# Mutations in a nanobody directed at a Pseudoclavibacter DUF222 domain-containing protein

The target is a DUF222 domain-containing protein from Pseudoclavibacter, possibly a single domain of it: MVHELVARRRVLDAALVEIAGELLRREGETPRSETVARKAGFRNLPAMFEQVLGVKPVEANTLVKVAEATRERMSVTGEPIPPAYAEVSRAVASGVMSVAQAAAITKGLEQTRNRVDVEDVARAEAELVASAC

The starting nanobody, numbered sequentially along the chain, is: QVQLVESGGGLVQPGGSLRLSCVDSRSISRTSTINWYRQAPGKERELVAALLGDSKAKYADSVKGRFTISRDNAKNTVYLQMRDLKPEDTAVYYCNLEDKLDPDYDPWGQGTQVTVSS

Modelled complex:
């Protein structure tokens, strides 16, 4: 019973991350005054999720940060750019990683990202994802 | 103390080119909008170009086709490439960051002068 509930929560986590990612994609295409959150009367996307989901600010901020770290991206020429943390993105989407686990990994990697090259970040990400799952 | 730093302004002849840079003393968020404004003497500040995140650029009609906004994520720098400059482009150019996640963080630069004349 607990394992089934955890599996269902992971599916909901993945869906929330996907929705937040899509809203972030839309925000990247609009001025701040015209974002979905602002048109709905919220200060920003985390404030909207805080109200809609009935969660604390830290939880809403965590969701949005994970969504930004894991969403698909587009260049200014319209070419797809993979997520900043593709291994985390796959783990969340497949239901094997929680939002909290994803947040811990991406936060740690962001703190070191400017000090090491891209390949070292990718290798560290893969190791952290494998360890957490 | 966080601020944006513009550079690359100067005096240029009509038809010339300049590239302005905007650097944040801390990393620029990928979700942030970077705006370029300009203000000529006696006129109100006007939006010239915006990079709304890492994928969408918008331009004022007066500069479309001549100005290009771009981003170098490795250098945390946003650029405004200005081509085919005209005397009416003479202004102080400012960059401004609009953080979509932290509305209290929307710093301005001090501006860089662009002068287009013979």
């Amino acid at each position: 019973m607990v394992h089934e509930l955890v599996a269902r929560r992971r599916v909901l986590d993945a869906a929330l991350v996907e929705i937040a990612g899509e809203l972030l994609r839309r925000e990247g295409e609009t001025p701040r005054s015209e974002t979905v959150a602002r048109k709905a009367g919220f200060r920003n996307l985390p404030a909207m999720f805080e109200q809609v989901l009935g969660v604390k600010p830290v939880e809403a901020n965590t969701l949005v940060k994970v969504a930004e770290a894991t969403r698909e991206r587009m260049s200014v020429t319209g070419e797809p750019i993979p997520p900043a943390y593709a291994e985390v993105s796959r783990a969340v989407a497949s239901g094997v990683m929680s939002v909290a686990q994803a947040a811990a990994i991406t936060k740690g990697l962001e703190q070191t990202r400017n000090r090491v090259d891209v390949e070292d970040v990718a290798r560290a990400e893969a190791e952290l994802v494998a360890s957490a799952c | 103390q966080v601020q944006l730093v513009e550079s690359g302004g100067g005096l240029v002849q009509p038809g010339g080119s300049l590239r302005l840079s905007c650097v944040d003393s801390r990393s620029i968020s990928r979700t942030s909008t970077i705006n370029w404004y300009r203000q000529a003497p006696g006129k109100e500040r006007e939006l010239v170009a915006a990079l709304l995140g890492d994928s969408k650029a918008k331009y004022a009609d007066s500069v479309k086709g001549r100005f290009t906004i771009s981003r170098d994520n490795a250098k945390n720098t946003v650029y405004l490439q200005m081509r085919d400059l005209k005397p009416e482009d003479t202004a102080v150019y400012y960059c401004n960051l609009e953080d979509k996640l932290d509305p209290d963080y929307d710093p301005w630069g001090q501006g860089t002068q662009v002068t287009v004349s013979s």

All structures and binding effects here are a model's predictions, plausible but not measured.

## Isoleucine in place of Leu52 and glycine in place of Lys58

These two CDR2 mutations together are predicted to impair binding. In the starting nanobody, Leu52 rests against the target's Glu29, while Lys58 makes no consistent contact. The mutant cannot be placed reliably on the target, and neither mutation can be blamed alone. The starting design remains the running best.

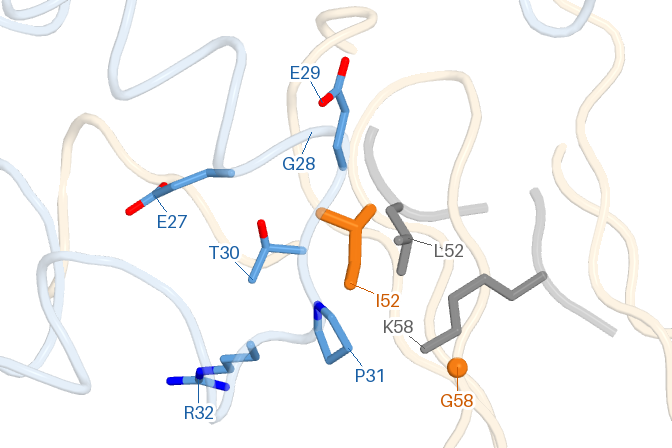
Isoleucine in place of Leu52 and glycine in place of Lys58, with target residues Glu27 to Arg32 (old side chains gray, new ones orange, target blue). Here and below, any dashes link polar atoms that lie close in one sampled model; the discussion ignores those that don't recur across predictions.

## Phenylalanine in place of Ile28

Predicted affinity is higher with phenylalanine in place of Ile28, and this design becomes the running best. Neither side chain touches the target consistently, so contacts do not explain the gain. An indirect effect on the shape of CDR1 is possible.

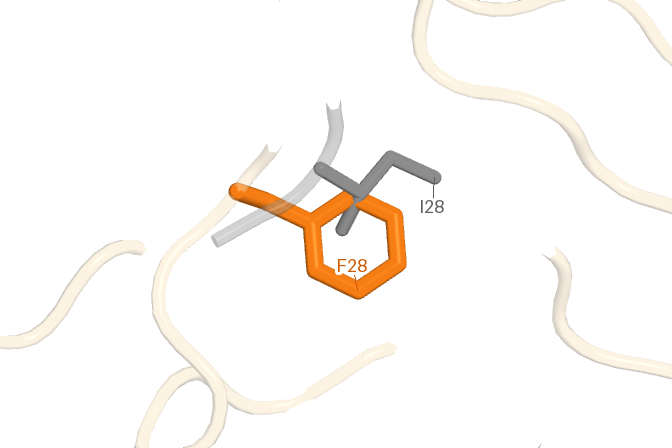
Phenylalanine in place of Ile28, with no target residue near enough to draw.

## Leucine in place of Ser29

Leucine in place of Ser29 is predicted to impair binding and is not kept. This CDR1 serine has no stable partner on the target, and the mutant's position is uncertain, leaving the loss unexplained.

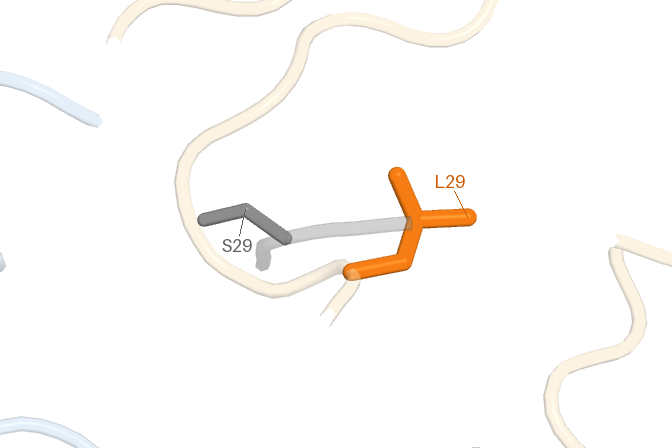
Leucine in place of Ser29, with no target residue within drawing range.

## Serine in place of Asp106

With serine in place of Asp106, predicted affinity is much lower, so the aspartate stays. This CDR3 residue forms a salt bridge with the target's Arg32, which a short, neutral serine cannot reproduce. The mutant has no dependable modelled arrangement, but the lost charge pairing is a likely cause.

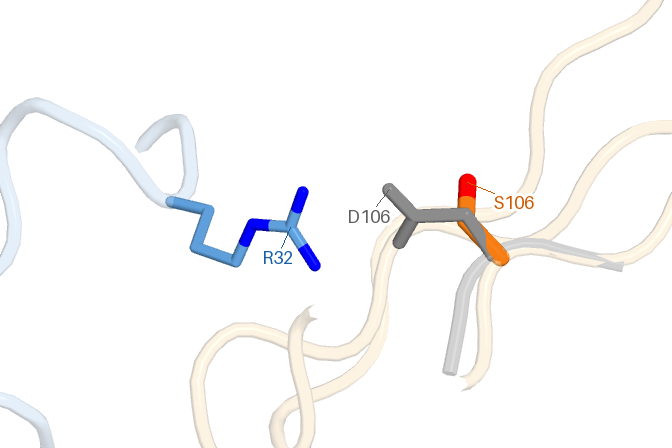
Serine in place of Asp106, overlaid on the earlier pose, with target Arg32.

## Asparagine in place of Asp99

Asparagine in place of Asp99 is predicted to impair binding severely, and the running best is unchanged. In CDR3, Asp99 makes a backbone hydrogen bond with the target's Arg32. Asparagine could in principle keep that bond, so the contact does not explain why this design finds no convincing placement.

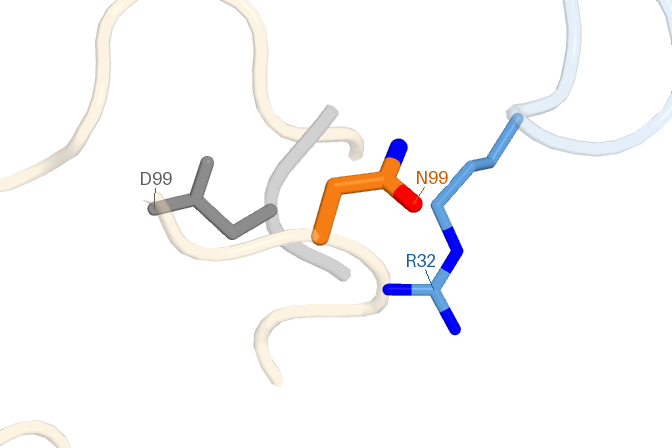
Asparagine in place of Asp99, overlaid on the earlier pose, with target Arg32.

## Leucine in place of Asp102

Predicted affinity is far lower for leucine in place of Asp102, which is discarded. In the running best, this CDR3 aspartate forms a salt bridge with the target's Arg43. The mutant's pose is unresolved, but a hydrocarbon side chain is presumably a poor substitute for a carboxylate beside arginine.

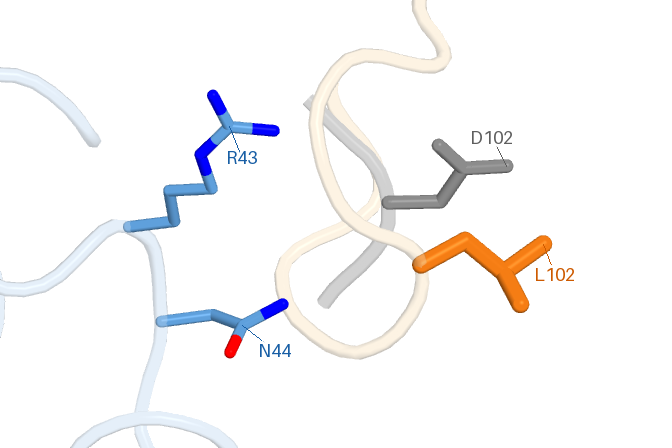
Leucine in place of Asp102, with target Arg43 and Asn44.

## Phenylalanine in place of Leu52

Phenylalanine in place of Leu52 is predicted to impair binding greatly and is set aside. The nanobody's leucine only grazes the target's Gly28 and Glu29, and the mutant cannot be positioned with confidence. A rigid ring may fit poorly here, although such slight contact offers little evidence.

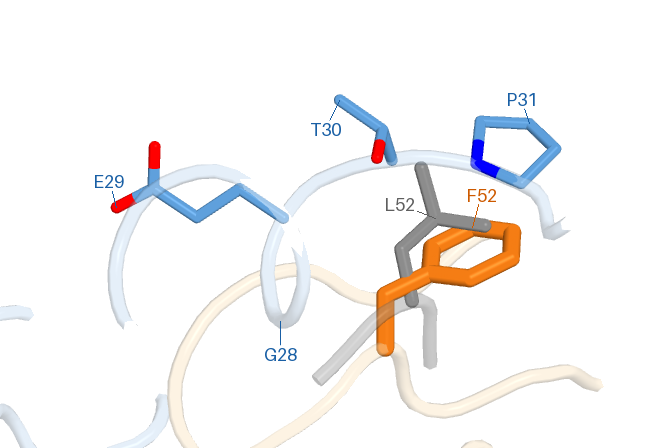
Phenylalanine in place of Leu52, with target residues Gly28 to Pro31.

## Leucine in place of Lys100 and tryptophan in place of Pro103

This CDR3 pair gives much lower predicted affinity and is not retained. Lys100 hydrogen-bonds to the target backbone at Glu27 and Thr30 and lies along Glu27, Arg32 and Thr35. The nanobody's Pro103 makes a backbone hydrogen bond with target Arg32 and leans on Arg43. Leucine lacks lysine's amino group and tryptophan adds considerable bulk, so either could account for the absence of a reliable complex.

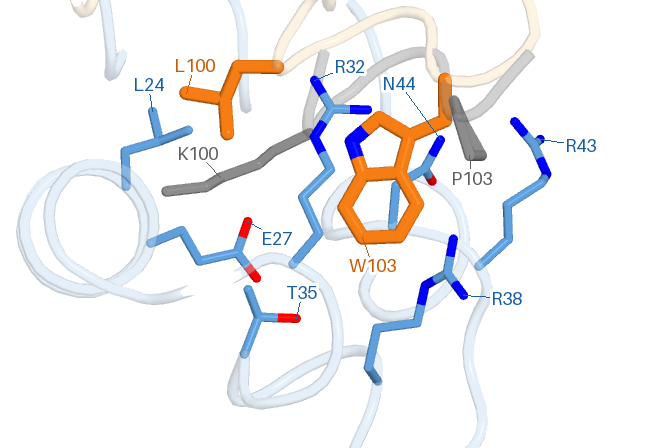
Leucine in place of Lys100 and tryptophan in place of Pro103, with target residues including Glu27, Arg32, Thr35 and Arg43.

## Glutamine in place of Thr31 and of Asp54

Together, these glutamines are predicted to impair binding sharply, and both are dropped. Thr31 of CDR1 sits against the target's Leu24, and Asp54 of CDR2 forms a salt bridge with its Arg71. Both side chains lengthen and a charge disappears, but their effects cannot be separated, and the mutant's placement is doubtful.

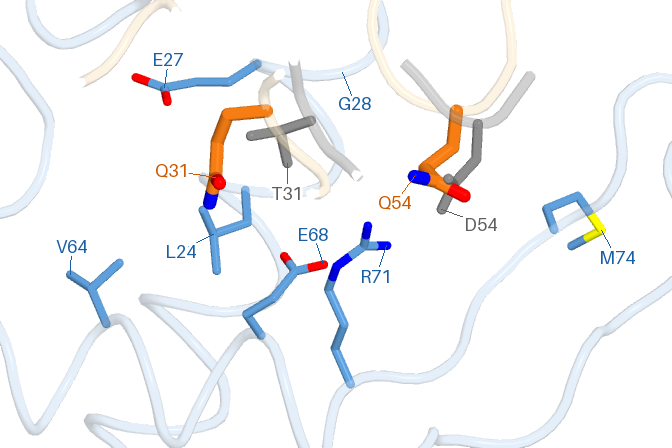
Glutamine in place of Thr31 and of Asp54, overlaid on the earlier pose, with target residues including Leu24 and Arg71.

## Tyrosine in place of Arg30

Tyrosine in place of Arg30 is predicted to improve binding, making this design the running best. The CDR1 arginine touches the target's Glu68 but brings its positive charge close to the target's Arg73. Tyrosine lies against both and adds a backbone hydrogen bond with Glu68, while the nanobody's Asp54 gains contact with Arg73. The benefit plausibly comes from exchanging repulsion for a neutral ring that arginine can rest against.

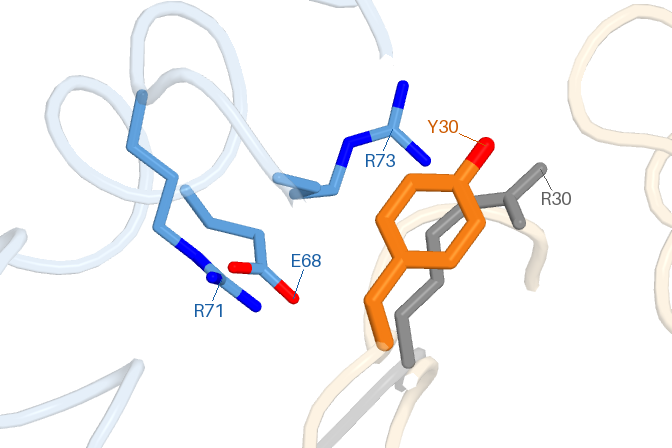
Tyrosine in place of Arg30, with target Glu68, Arg71 and Arg73.

## Asparagine in place of Asp99 and aspartate in place of Pro103

Predicted affinity is much higher with these two CDR3 mutations, and the design takes over as the running best. Asn99 preserves the backbone hydrogen bond with the target's Arg32. Position 103 gives up its own bond to Arg32, and the new aspartate forms a salt bridge with target Arg38 and contacts Arg43.

CDR1 also shifts. Ser27 meets the target's Glu110, Tyr30 gains a backbone hydrogen bond with Arg71, and Thr31 gains one with Glu68 while leaving Gly28.

Moving a negative charge toward the target's arginines may suit this surface. However, Asp103 is never tried alone, and Asn99 alone is strongly unfavorable in the earlier design lacking Tyr30. The gain therefore belongs to the pair in this background.

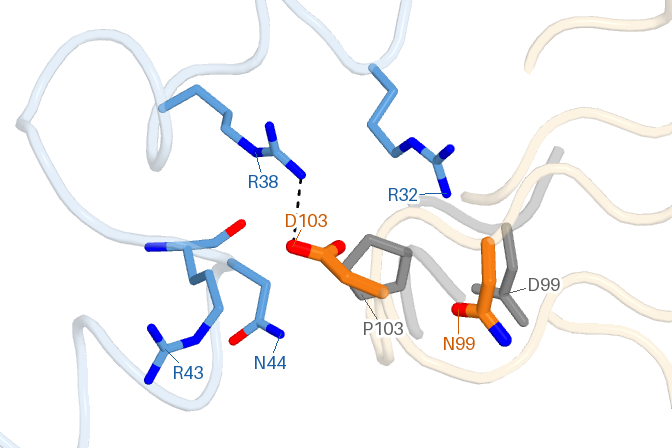
Asparagine in place of Asp99 and aspartate in place of Pro103, with target Arg32, Arg38, Arg43 and Asn44.

## Alanine in place of Thr31

Alanine in place of Thr31 is predicted to impair binding heavily, so threonine is retained. In the running best, it nestles against the target's Leu24 and Glu27 and hydrogen-bonds with Glu68 and Arg71. Alanine merely brushes Leu24, Gly28 and Glu68, and neighboring Tyr30 loses its hold on target Arg71 and Ala84. New CDR2 contacts do not compensate, suggesting that threonine's hydroxyl and compact branch help seat CDR1.

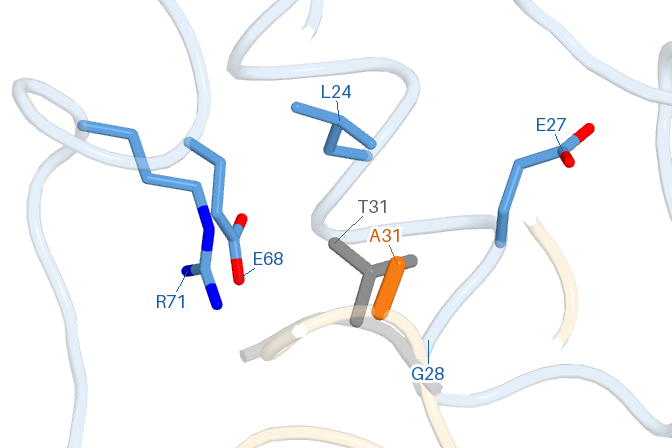
Alanine in place of Thr31, with target residues including Leu24, Glu27, Glu68 and Arg71.

## Tyrosine in place of Asp54

Predicted affinity is far lower with tyrosine in place of Asp54, and the running best stands. The aspartate now forms a salt bridge with the target's Arg73 and a hydrogen bond between its backbone and that of Val76. Tyrosine loses both and contacts target Met74 instead. Nanobody Leu52 and Lys56 pick up target Glu29, while Ser27 loses Glu110, suggesting that the large neutral ring displaces the binder.

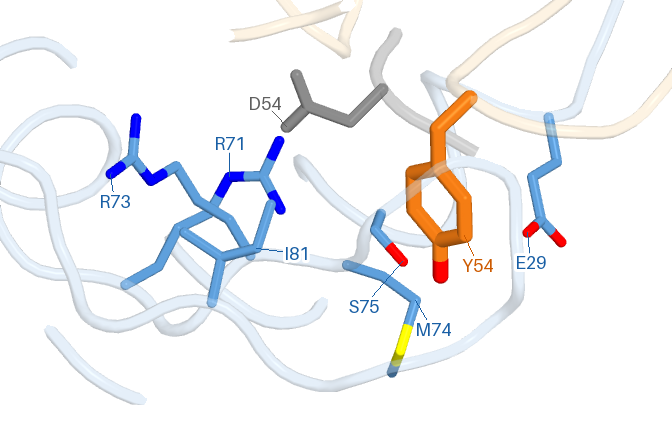
Tyrosine in place of Asp54, with target residues including Arg73 and Met74.

## Serine in place of Leu52

Serine in place of Leu52 is predicted to impair binding markedly and is not adopted. Leucine now covers the target's Thr30 and Pro31, whereas serine scarcely reaches Gly28. The nanobody's Tyr30 also loses contacts with target Glu68, Arg71 and Ala84, despite gaining a hydrogen bond with Arg73. Given the phenylalanine result, this site seems to favor leucine's particular size and shape.

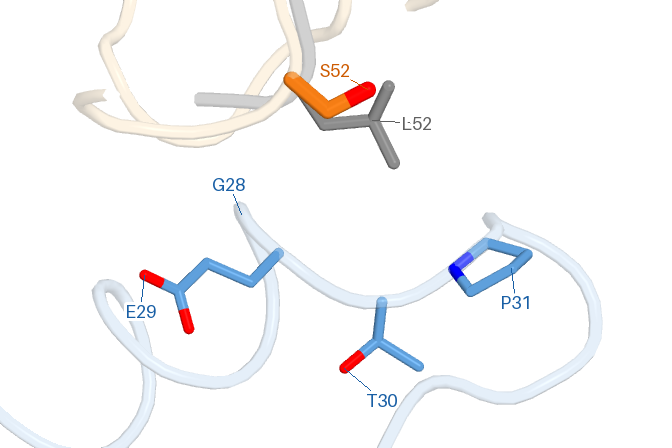
Serine in place of Leu52, with target residues Gly28 to Pro31.

## Serine in place of Lys100

With serine in place of Lys100, predicted affinity is much lower, and lysine stays. Lysine hydrogen-bonds to the target backbone at Glu27, Gly28 and Thr30 and runs alongside Arg32 and Thr35. Serine only skims Glu27, Arg32 and Asn44, and the nanobody's Tyr30, Thr31 and Gly53 lose hydrogen bonds too. Reaching these backbone carbonyls probably takes both length and an amino group, a combination leucine also lacks.

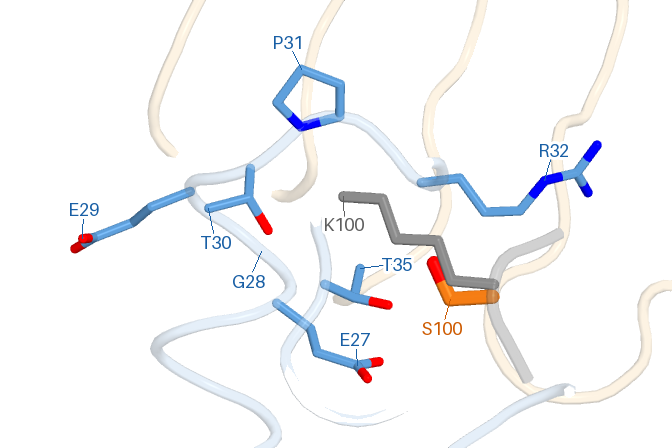
Serine in place of Lys100, with target residues Glu27 to Arg32 and Thr35.

## Arginine in place of Gly53 and phenylalanine in place of Ser55

These CDR2 mutations are predicted to impair binding greatly, and neither is carried forward. Gly53 hydrogen-bonds backbone to backbone with the target's Gly28, and Ser55 touches its Met74. No trustworthy arrangement emerges for the mutant. Crowding of a closely fitted loop is plausible, but either larger side chain could be responsible.

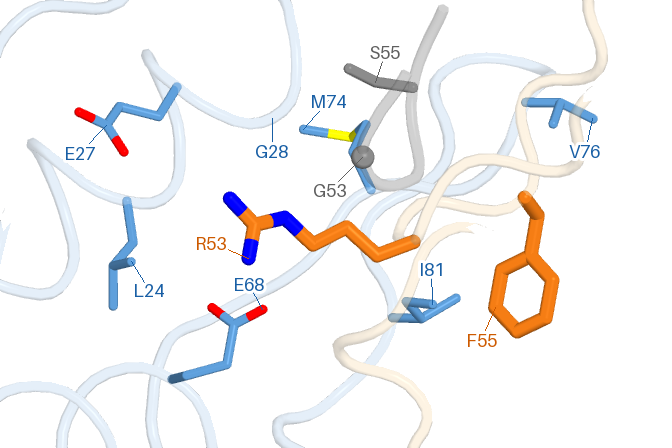
Arginine in place of Gly53 and phenylalanine in place of Ser55, with target residues including Gly28 and Met74.

## Glutamate in place of Asp54

Predicted affinity is lower with glutamate in place of Asp54, so aspartate is kept. Glutamate preserves the salt bridge with the target's Arg73 and the backbone bond with Val76. CDR1 nevertheless shifts, with Ser27, Tyr30 and Thr31 losing contacts to target Glu110, Arg71 and Glu27 respectively. Keeping the charge may explain why the loss is smaller than with tyrosine, while the extra methylene may disturb the fit.

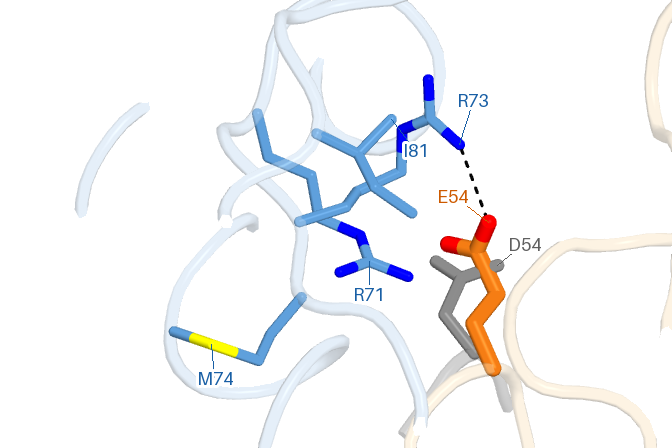
Glutamate in place of Asp54, with target Arg71, Arg73, Met74 and Ile81.

## The resulting design and the target's preferences

The best design overall carries Phe28, Tyr30, Asn99 and Asp103. Its interface is confidently modelled, and its predicted affinity is much higher than the starting nanobody's.

Its sequence is: QVQLVESGGGLVQPGGSLRLSCVDSRSFSYTSTINWYRQAPGKERELVAALLGDSKAKYADSVKGRFTISRDNAKNTVYLQMRDLKPEDTAVYYCNLENKLDDDYDPWGQGTQVTVSS

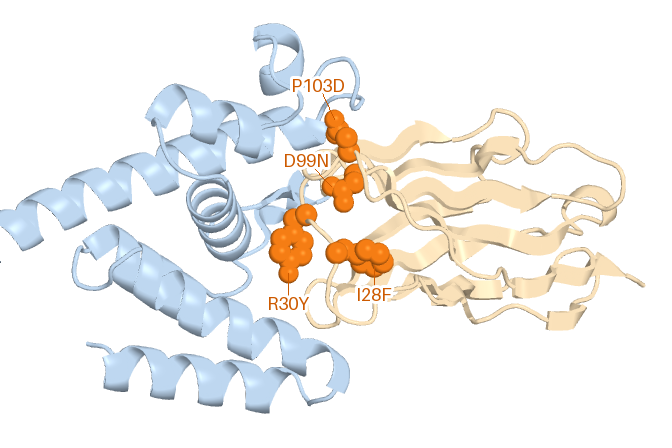
The final complex, with the target pale blue, the nanobody pale orange and the mutated side chains as orange spheres.

The predictions favor short acidic side chains facing the target's arginines: Asp54 for Arg73, Asp106 for Arg32, and Asp103, introduced with Asn99, for Arg38. They also favor keeping Asp102, although its earlier salt bridge is absent from the final model. Lys100 supplies a long, positive side chain for the target backbone at Glu27, Gly28 and Thr30.

Among the binder's neutral residues, the predictions favor aromatic Tyr30 against target Glu68 and Arg73, small hydroxyl-bearing Thr31 between Leu24, Glu68 and Arg71, and Leu52 over Thr30 and Pro31. Phe28 is favored without any steady contact. The binder's Leu101 and framework residues Asn73, Ala74 and Asn76 also meet the target but are untested.

The changes to avoid, on these predictions, are a positive charge at position 30 beside target Arg73, removing the acids at 54, 102 or 106, shortening residues 31, 52 or 100, and adding bulk at position 29 or across the CDR2 stretch from 52 to 55.